Mutational analysis of an antibody interface with a Pedobacter cold-shock protein

The target is a Pedobacter protein of the cold-shock DNA-binding family, or possibly one domain of it. The site lies mostly on β-strands, where a patch of exposed aromatic side chains is bordered by charged residues and loops.

Target sequence: MPKGKVKWYNAERGFGFIAPEDGTEVLFADSEKFLNELQELQVGSVVNYKVLNHKKGKEATDIQLY

Starting antibody Fv: VH: QVQLVQSGAEVKKPGSSVKVSCKASGGFYIGMVVSWVRQAPGQGLEWMGGIFPAKSFPNYAQKFQGRVTITADESTSTAYMELSSLRSEDTAVYYCARQRIIASSDDDHLYWYMDIWGQGTTVTVSS VL: QSALTQPASVSASPGQSITISCTGTSSDIGGDFSASWYQQHPGKAPKLLIFDTNKRASGVSHRFSGSKSGNTASLTISGLQAEDEADYYCSSSKNILQQVFGTGTKVTVL

Modelled complex:
């Protein structure tokens, strides 16, 4: 699974951005796409994820702490 | 291919409000940010605020707090900026712009830039 | 809320090169922060020229280049042409959903 670092996260609103380790474009990260619903992202968290690519852009799915 | 199309020019009296629309012809990109920037005659660019439409999450420049409201409607792919308690100093061209975000896993900062701009909406505030 | 400092105006003859400075502090443009540059012709919306300090936006002439050293970003226009006569603004991100613009530079082609 791809690996990346959380660069910004708002826990109250349940979303943020992941910078992929491979240097590709940042990904939108939604708390509704966490692998485990109780996990929360923090800035600096290292995560594993999958990439969902749809017509409105890319986002991270199956997000979990590394 | 994304265009930002803004509503037409407005003439307003002091004390009133104005609401400018900004339609994204290609729709909102899922992590997209829409920003609002104004420019008074003969002056530079001034950031007013922005919004993540996907989460209806706005942020405002301190100068405009209490007077500006930025919203978005994902179903119509349209962002709005409303400025209340208008004064003559609010006479300006108001732009919307799409922000793109850059980050690297190597540092702790987010960067962004405005790659697509609307055509601008002239708001004239006169008594 | 402090704007980034740019020279008010710069002029040169066609074919010459000019450099526009954009100066701030270590907390807004220095270090690992990146800069962007915008061109604005009279009566028109700004247009992105340079992002991430030195990357040209799609369709922007190779005559435009960007760099940064210390707390100063620079835009260089080589082979100056009449259509380059415009206002130029730098910008840097300070935090999520916040931008700061430079004071603007009017470029005049003599």
């Amino acid at each position: 699974m791809p690996k990346g670092k959380v660069k910004w996260y708002n826990a109250e609103r349940g979303f943020g951005f992941i910078a992929p380790e491979d240097g590709t474009e940042v990904l939108f990260a939604d708390s509704e796409k966490f692998l485990n619903e109780l996990q929360e992202l923090q800035v600096g968290s290292v995560v594993n994820y999958k990439v969902l690519n749809h017509k409105k852009g890319k986002e991270a799915t199956d997000i979990q702490l590394y | 291919q994304v265009q930002l199309v803004q509503s037409g020019a407005e003439v307003k009296k002091p004390g009133s409000s104005v609401k400018v629309s900004c339609k994204a012809s290609g729709g909102f990109y899922i992590g997209m940010v829409v920003s609002w920037v104004r420019q008074a005659p003969g002056q530079g660019l001034e950031w007013m605020g922005g919004i993540f439409p996907a989460k209806s999450f706005p942020n405002y420049a301190q100068k405009f707090q209490g007077r500006v409201t930025i919203t978005a409607d994902e179903s119509t792919s349209t962002a709005y900026m409303e400025l209340s308690s208008l004064r003559s100093e609010d006479t300006a061209v108001y732009y919307c712009a799409r922000q793109r975000i850059i980050a690297s896993s190597d540092d702790d900062h987010l960067y962004w830039y405005m790659d697509i701009w609307g055509q601008g909406t002239t708001v004239t505030v006169s008594s | 809320q402090s704007a980034l400092t740019q020279p008010a105006s710069v002029s040169a003859s066609p074919g010459q090169s000019i450099t526009i400075s954009c100066t701030g502090t270590s907390s807004d443009i220095g270090g690992d922060f990146s800069a962007s540059w915008y061109q604005q012709h009279p009566g028109k919306a700004p247009k992105l020229l340079i992002f991430d300090t030195n990357k040209r936006a799609s369709g922007v002439s190779h005559r435009f280049s960007g760099s940064k050293s210390g707390n100063t970003a620079s835009l260089t226009i080589s082979g100056l042409q009449a259509e380059d006569e415009a206002d130029y603004y730098c910008s840097s991100s300070k935090n999520i959903l916040q931008q700061v613009f430079g004071t603007g530079t009017k470029v005049t082609v003599l």

Numbering is sequential along each chain and follows no antibody scheme. All structures and outcomes are computed, and none has been checked by experiment. Each trial mutates the baseline, the best design so far, and is compared with it.

Trial 1. Mutating heavy-chain phenylalanine 52 to leucine, serine 56 to arginine and phenylalanine 57 to leucine, all in CDR-H2, is predicted to be very harmful. Position 52 keeps target Phe15 but trades Phe17 for Phe28, position 56 loses its backbone hydrogen bond to target Arg13, and position 57 no longer reaches target Trp8. Leucines may cover the aromatic patch less well than rings do. The baseline stands.

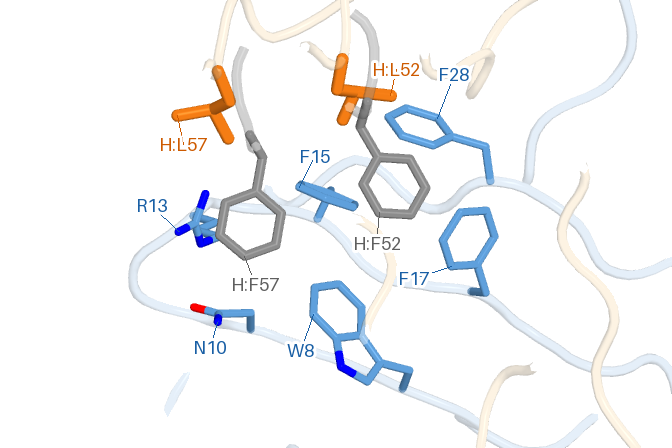
Heavy-chain phenylalanines 52 and 57 to leucine near target Trp8, Phe15 and Phe17, with old side chains gray, new ones orange and target residues blue. In every panel, a dashed line is a polar contact in that particular model; the text goes by what most predictions agree on, which may be fewer bonds.

Trial 2. Heavy-chain valine 33 to isoleucine, alanine 54 to valine and isoleucine 101 to valine are predicted to be harmless, but bring no gain and are not kept. Positions 33 and 54 make no steady contact before or after. The shorter Val101 holds target Val26 but loses Phe17, a loss perhaps offset by new salt bridges from heavy-chain Asp108 to target Lys5 and Lys7.

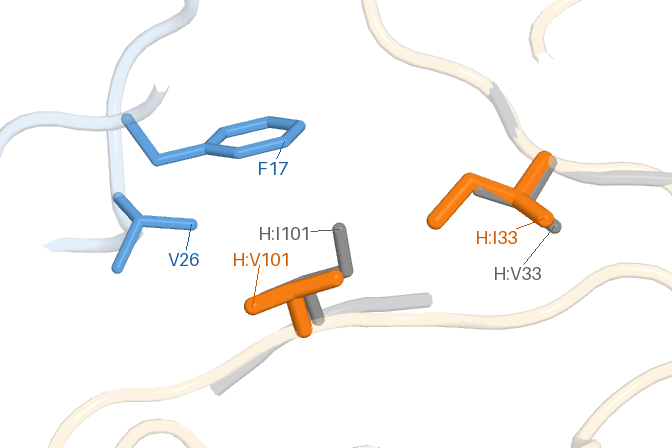
Heavy-chain isoleucine 101 to valine and valine 33 to isoleucine, with target Phe17 and Val26.

Trial 3. The combination of heavy-chain isoleucine 30 to valine, phenylalanine 52 to arginine and leucine 110 to methionine is computed to be strongly unfavorable and is discarded. The original residues lie against the target's Lys56 loop, its Phe15 and Phe17, and its Lys7 and Trp8, respectively. The variant cannot be placed reliably, so the cost of putting a charge on the aromatic patch is only a possible explanation.

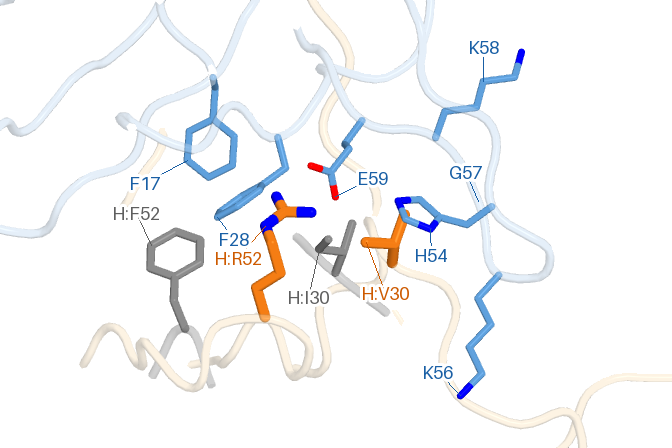
Heavy-chain isoleucine 30 to valine and phenylalanine 52 to arginine, with target Phe17, Phe28 and Lys56.

Trial 4. Changing heavy-chain tyrosine 29 to valine, phenylalanine 57 to leucine and aspartate 107 to arginine is predicted to be harmful. Tyr29 rests on target Lys56 and Gly57, whereas valine only grazes Lys56. Leu57 again misses target Trp8, while Arg107 preserves the backbone hydrogen bond to target Lys7. Reduced packing, or added positive charge near a lysine, may outweigh new contacts elsewhere with target Arg13 and Trp8. The baseline is unchanged.

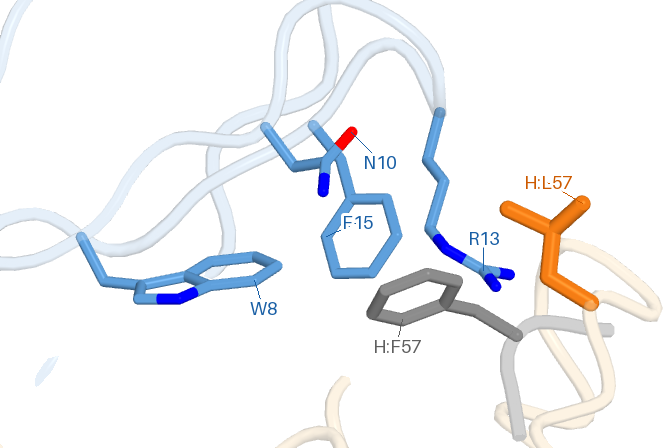
Heavy-chain phenylalanine 57 to leucine, with target Trp8, Arg13 and Phe15.

Trial 5. Heavy-chain tyrosine 29 to lysine and glycine 31 to leucine, with light-chain isoleucine 96 to leucine, are predicted to be helpful and enter the baseline. Where Gly31 only skims the surface, leucine packs against target Phe17, Glu25 and Phe28. Light-chain Leu96 keeps target Trp8 and adds Phe15 and Phe17, while heavy-chain Lys29 retains target Lys56 but not Gly57. Fuller nonpolar cover of the aromatic patch plausibly explains the gain, although heavy-chain Asp108 also acquires a salt bridge to target Lys5.

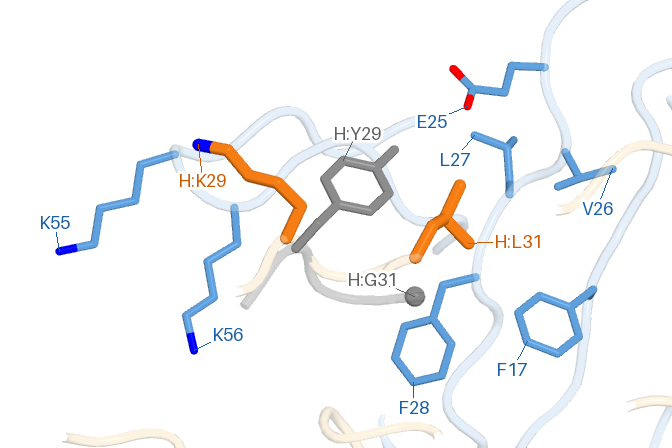
Heavy-chain glycine 31 to leucine and tyrosine 29 to lysine, with target Phe17, Glu25, Phe28 and Lys56.

Trial 6. Together, heavy-chain phenylalanine 57 to aspartate, heavy-chain alanine 103 to glycine and light-chain leucine 96 to arginine are computed to be unfavorable and are dropped. Asp57 gains a salt bridge to target Arg13 but loses Trp8, and Gly103 only brushes target Lys7, against which alanine packs. Arg96 gives up all three of the leucine's aromatic partners. New polar contacts apparently do not repay the lost packing.

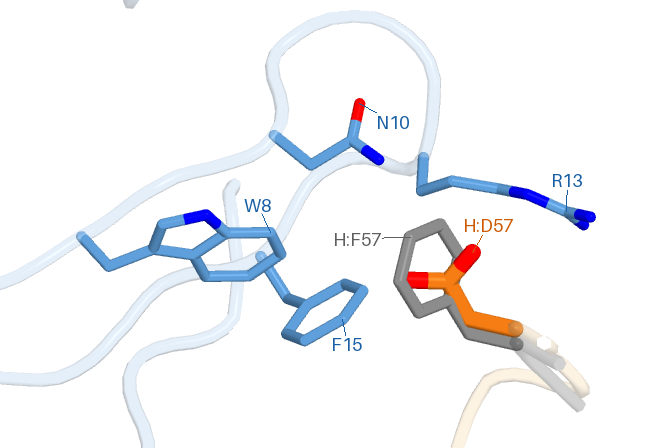
Heavy-chain phenylalanine 57 to aspartate, with target Trp8, Arg13 and Phe15.

Trial 7. Mutating heavy-chain isoleucine 30 to tyrosine and alanine 103 to tyrosine, with light-chain alanine 57 to proline, is computed to be favorable and gives a new baseline. Tyr30 keeps the isoleucine's contacts, including the backbone hydrogen bond with target Lys56, and adds packing on His54 and Lys58 and a hydrogen bond to Glu59. Tyr103 extends beyond target Lys7 to Ala19 and Val26. Light-chain position 57 makes no steady contact in either form, so the tyrosines, filling out two margins of the site, are the likelier contributors.

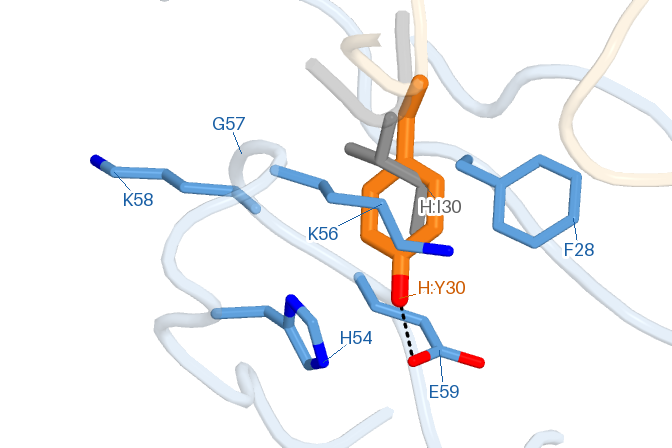
Heavy-chain isoleucine 30 to tyrosine, with target Phe28, His54, Lys56 and Glu59.

Trial 8. Heavy-chain lysine 55 to methionine, phenylalanine 57 to isoleucine and aspartate 108 to tyrosine are predicted to be very harmful and are rejected. Met55 still lies on target Phe15 and Phe28, and Ile57 on target Arg13 and Phe15. However, position 55 loses its salt bridge to target Asp30, and position 108 loses those to target Lys5 and Lys7. This suggests that charge pairing around the patch matters.

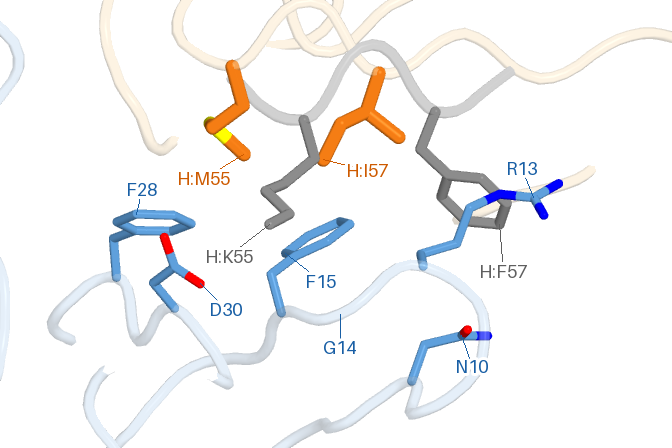
Heavy-chain lysine 55 to methionine and phenylalanine 57 to isoleucine, with target Arg13, Phe15 and Asp30.

Trial 9. A variant with heavy-chain phenylalanine 28 to glutamine, phenylalanine 52 to leucine and phenylalanine 57 to aspartate is computed to be strongly unfavorable. Position 28 remains marginal, Leu52 and Asp57 keep their predecessors' partners, and Asp57 adds a salt bridge to target Arg13. The cost may lie in removing the rings or in loosening CDR-H1, where Lys29 loses target Lys55 and Lys56, and Tyr30 loses target Phe28. The baseline stands.

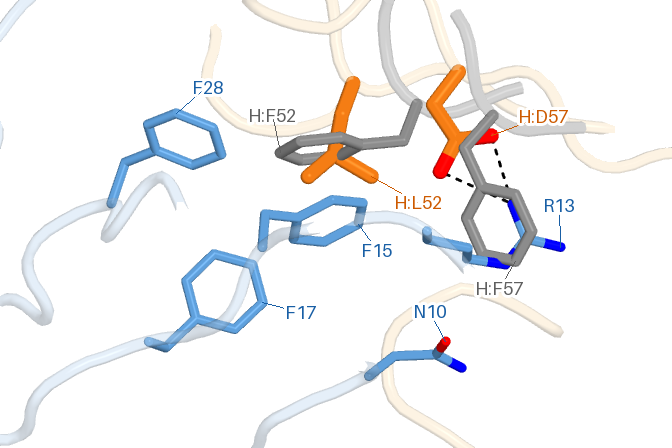
Heavy-chain phenylalanine 52 to leucine and phenylalanine 57 to aspartate, with target Arg13, Phe15 and Phe17.

Trial 10. Changing heavy-chain phenylalanine 28 to methionine, tyrosine 30 to lysine and proline 58 to aspartate is predicted to be severely harmful, and none is kept. No dependable binding arrangement emerges. In the baseline, positions 28 and 58 make only glancing contacts, whereas Tyr30 is extensively engaged. Replacing its ring with a positive charge beside target Lys56 and Lys58 is therefore a plausible cause.

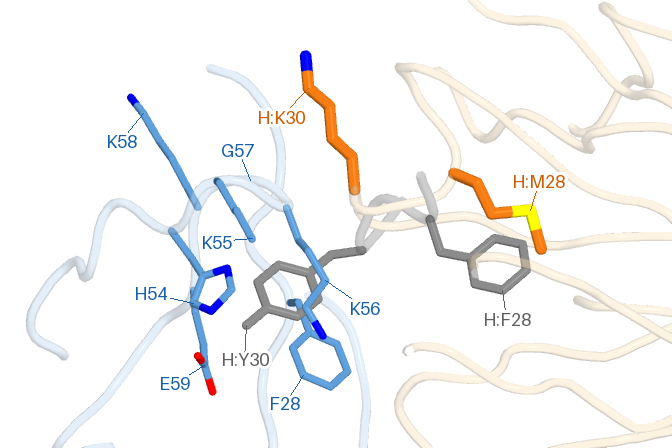
Heavy-chain tyrosine 30 to lysine and phenylalanine 28 to methionine, superimposed on the baseline pose near target His54, Lys56 and Glu59.

Trial 11. Heavy-chain phenylalanine 28 to leucine, lysine 29 to leucine and serine 105 to leucine are computed to be unfavorable and are set aside. Contacts at positions 28 and 105 are unchanged. Leu29 still meets target Lys56, but its side chain cannot hydrogen-bond to the backbone of target Lys55. That loss may contribute, as may the loss of the heavy-chain Asp108 backbone bond to target Lys7 and of heavy-chain Leu110 packing on target Val26.

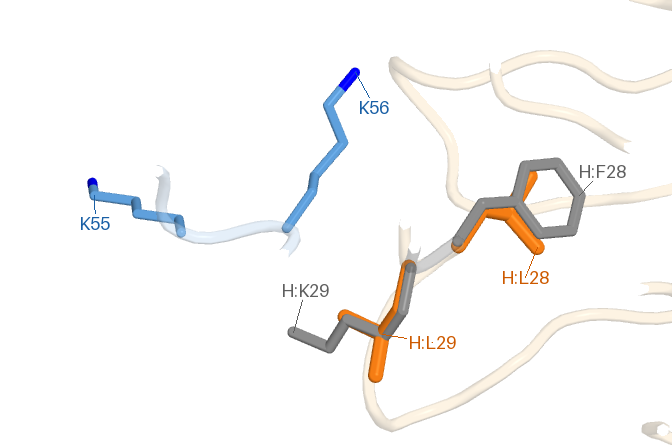
Heavy-chain lysine 29 to leucine and phenylalanine 28 to leucine, with target Lys55 and Lys56.

Trial 12. Mutating heavy-chain proline 58 to isoleucine, isoleucine 101 to tyrosine and tyrosine 103 to tryptophan is predicted to be very harmful. Position 58 loses a faint contact with target Arg13, Tyr101 adds target Val26 to Phe17, and Trp103 reaches nothing new. Meanwhile, heavy-chain Leu110 loses target Val26 and light-chain Leu96 loses target Phe17. The larger rings may displace neighbors that already fit. The baseline is retained.

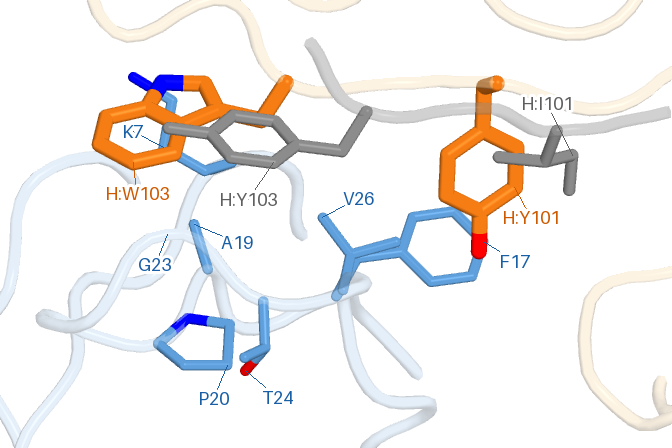
Heavy-chain tyrosine 103 to tryptophan and isoleucine 101 to tyrosine, with target Lys7, Phe17, Ala19 and Val26.

Trial 13. Heavy-chain phenylalanine 28 to isoleucine and aspartate 108 to tyrosine, with light-chain leucine 96 to tryptophan, are computed to be strongly unfavorable and are discarded. Position 28 stays peripheral, but Tyr108 again forfeits the salt bridges to target Lys5 and Lys7. Trp96 scarcely reaches target Trp8, whereas leucine covers both Trp8 and Phe17. The antibody also shifts on the target, possibly because the indole is too bulky here.

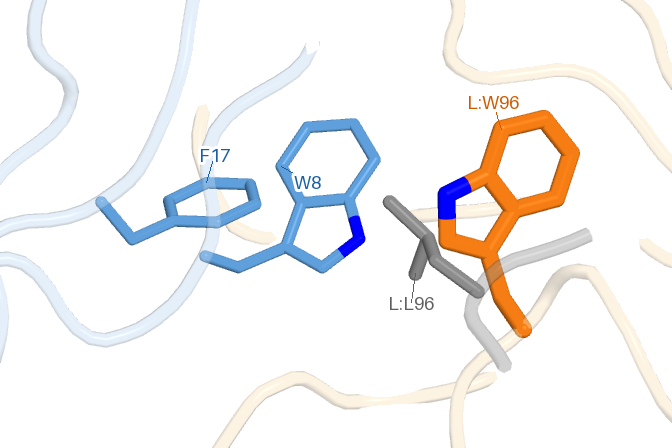
Light-chain leucine 96 to tryptophan, with target Trp8 and Phe17.

Trial 14. The set of heavy-chain phenylalanine 52 to tyrosine, proline 58 to leucine and leucine 110 to phenylalanine is predicted to be harmless, with no gain to displace the baseline. Tyr52 preserves packing on target Phe15, Phe17 and Phe28, consistent with either ring serving here. Phe110 keeps target Lys7, Trp8 and Phe17 but loses Val26, and Leu58 makes no steady contact. A new hydrogen bond from light-chain Asn95 to target Trp8 may balance small losses.

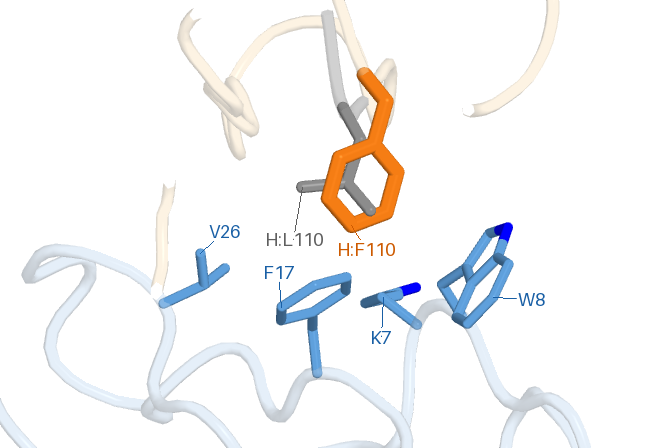
Heavy-chain leucine 110 to phenylalanine, with target Lys7, Trp8, Phe17 and Val26.

Trial 15. Heavy-chain valine 33 to threonine, isoleucine 102 to valine and methionine 114 to isoleucine are predicted to be helpful and are carried into the baseline. None of the new residues contacts the target steadily, and of the old ones only Ile102 grazes it, at Glu25. Light-chain Asn95 gains a hydrogen bond to target Trp8, but that also appears in trial 14 without net benefit. The contacts do not explain this result, which might reflect altered support for the loops.

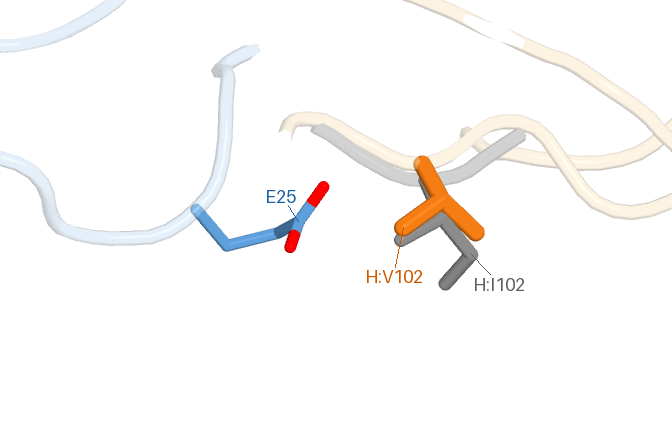
Heavy-chain isoleucine 102 to valine, with target Glu25.

Trial 16. Changing heavy-chain lysine 29 to tryptophan and tyrosine 30 to asparagine, with light-chain asparagine 95 to tryptophan, is computed to be unfavorable. Both tryptophans make packing contacts, but hydrogen bonds are lost, from position 29 to the backbone of target Lys55 and from position 95 to target Trp8. Asn30 bonds to the backbone of target Lys56 and Lys58, yet packs only on Phe28 and Gly57 and loses the Glu59 bond. The small amide probably cannot replace the ring's broad surface. The baseline holds.

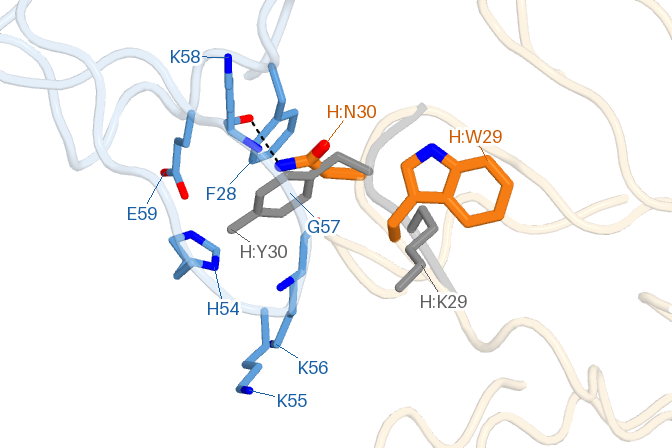
Heavy-chain tyrosine 30 to asparagine and lysine 29 to tryptophan, with target Phe28, Lys55, Lys56 and Glu59.

Trial 17. Heavy-chain tyrosine 30 to lysine, phenylalanine 52 to isoleucine and leucine 110 to arginine are predicted to be very harmful and are rejected. The modelled complex is too uncertain to assign new contacts. The original residues cover the target's Lys56 loop and aromatic patch, so lost packing and new positive charges near target Lys56 and Lys7 may all contribute.

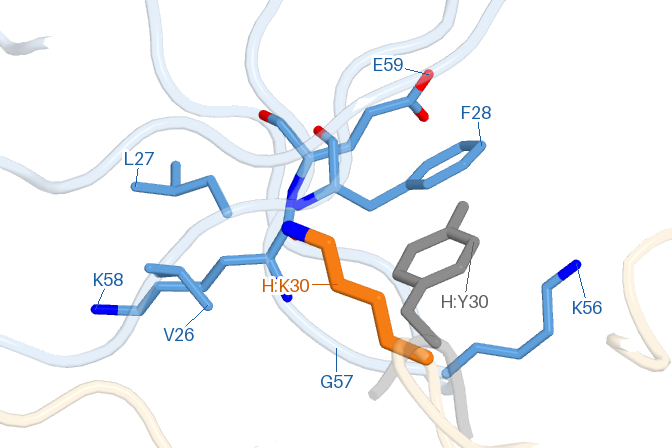
Heavy-chain tyrosine 30 to lysine, superimposed on the baseline pose near target Phe28, Lys56, Lys58 and Glu59.

Trial 18. Mutating heavy-chain phenylalanine 57 to leucine, isoleucine 101 to serine and tyrosine 103 to asparagine is computed to be strongly unfavorable, leaving the baseline in place. Leu57 keeps target Arg13 and Phe15, but Ser101 loses target Phe17. Asn103 exchanges packing on target Lys7, Ala19 and Val26 for contact with Gly23 and hydrogen bonds to the backbone of Pro20, Gly23 and Thr24. Such bonds compete with water and seem a poor substitute for nonpolar contact here.

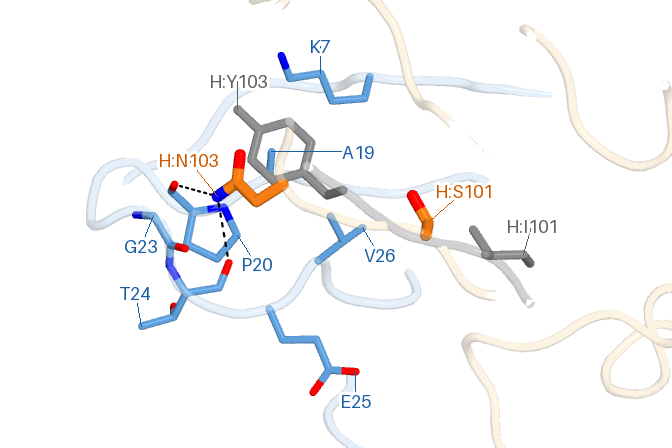
Heavy-chain tyrosine 103 to asparagine and isoleucine 101 to serine, with target Lys7, Pro20, Gly23 and Val26.

The best design is that of trial 15, which also carries the mutations of trials 5 and 7. It is predicted to be far better than the starting antibody, and its interface is modelled with confidence.

Final sequence: VH: QVQLVQSGAEVKKPGSSVKVSCKASGGFKYLMTVSWVRQAPGQGLEWMGGIFPAKSFPNYAQKFQGRVTITADESTSTAYMELSSLRSEDTAVYYCARQRIVYSSDDDHLYWYIDIWGQGTTVTVSS VL: QSALTQPASVSASPGQSITISCTGTSSDIGGDFSASWYQQHPGKAPKLLIFDTNKRPSGVSHRFSGSKSGNTASLTISGLQAEDEADYYCSSSKNLLQQVFGTGTKVTVL

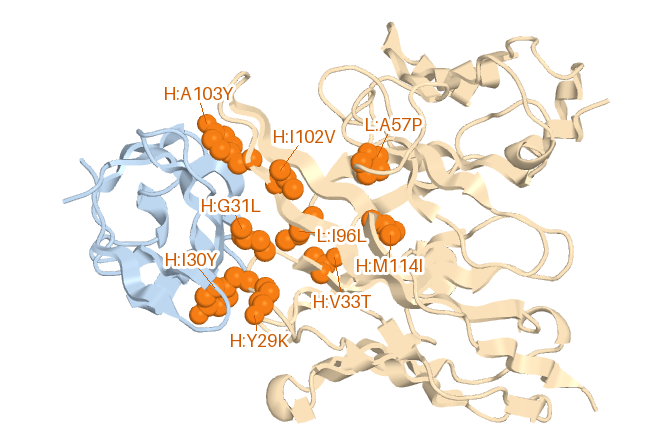
The whole final complex, with the target pale blue, the antibody pale orange and side chains that differ from the start as orange spheres.

The predictions favor a binder that covers target Trp8, Phe15, Phe17 and Phe28 with well-fitted nonpolar side chains. These include leucine at heavy-chain 31 and light-chain 96 and, in the heavy chain, phenylalanine or tyrosine at 52, phenylalanine at 57, isoleucine or valine at 101, and leucine or phenylalanine at 110. At the margins, they favor heavy-chain Tyr30 against the target's His54 to Glu59 segment and heavy-chain Tyr103 over target Lys7, Ala19 and Val26.

Around this core, the favored polar residues have specific partners. Heavy-chain Lys55 pairs with target Asp30 and heavy-chain Asp108 with target Lys5 and Lys7, while heavy-chain Lys29 bonds to the backbone of target Lys55 and light-chain Asn95 to target Trp8.

The predictions disfavor removing those salt bridges, placing positive charges at the main packing positions, exchanging rings for smaller or polar side chains, and enlarging heavy-chain 103 or light-chain 96 to tryptophan. Because every mutation is tested in combination, each of these preferences remains an inference.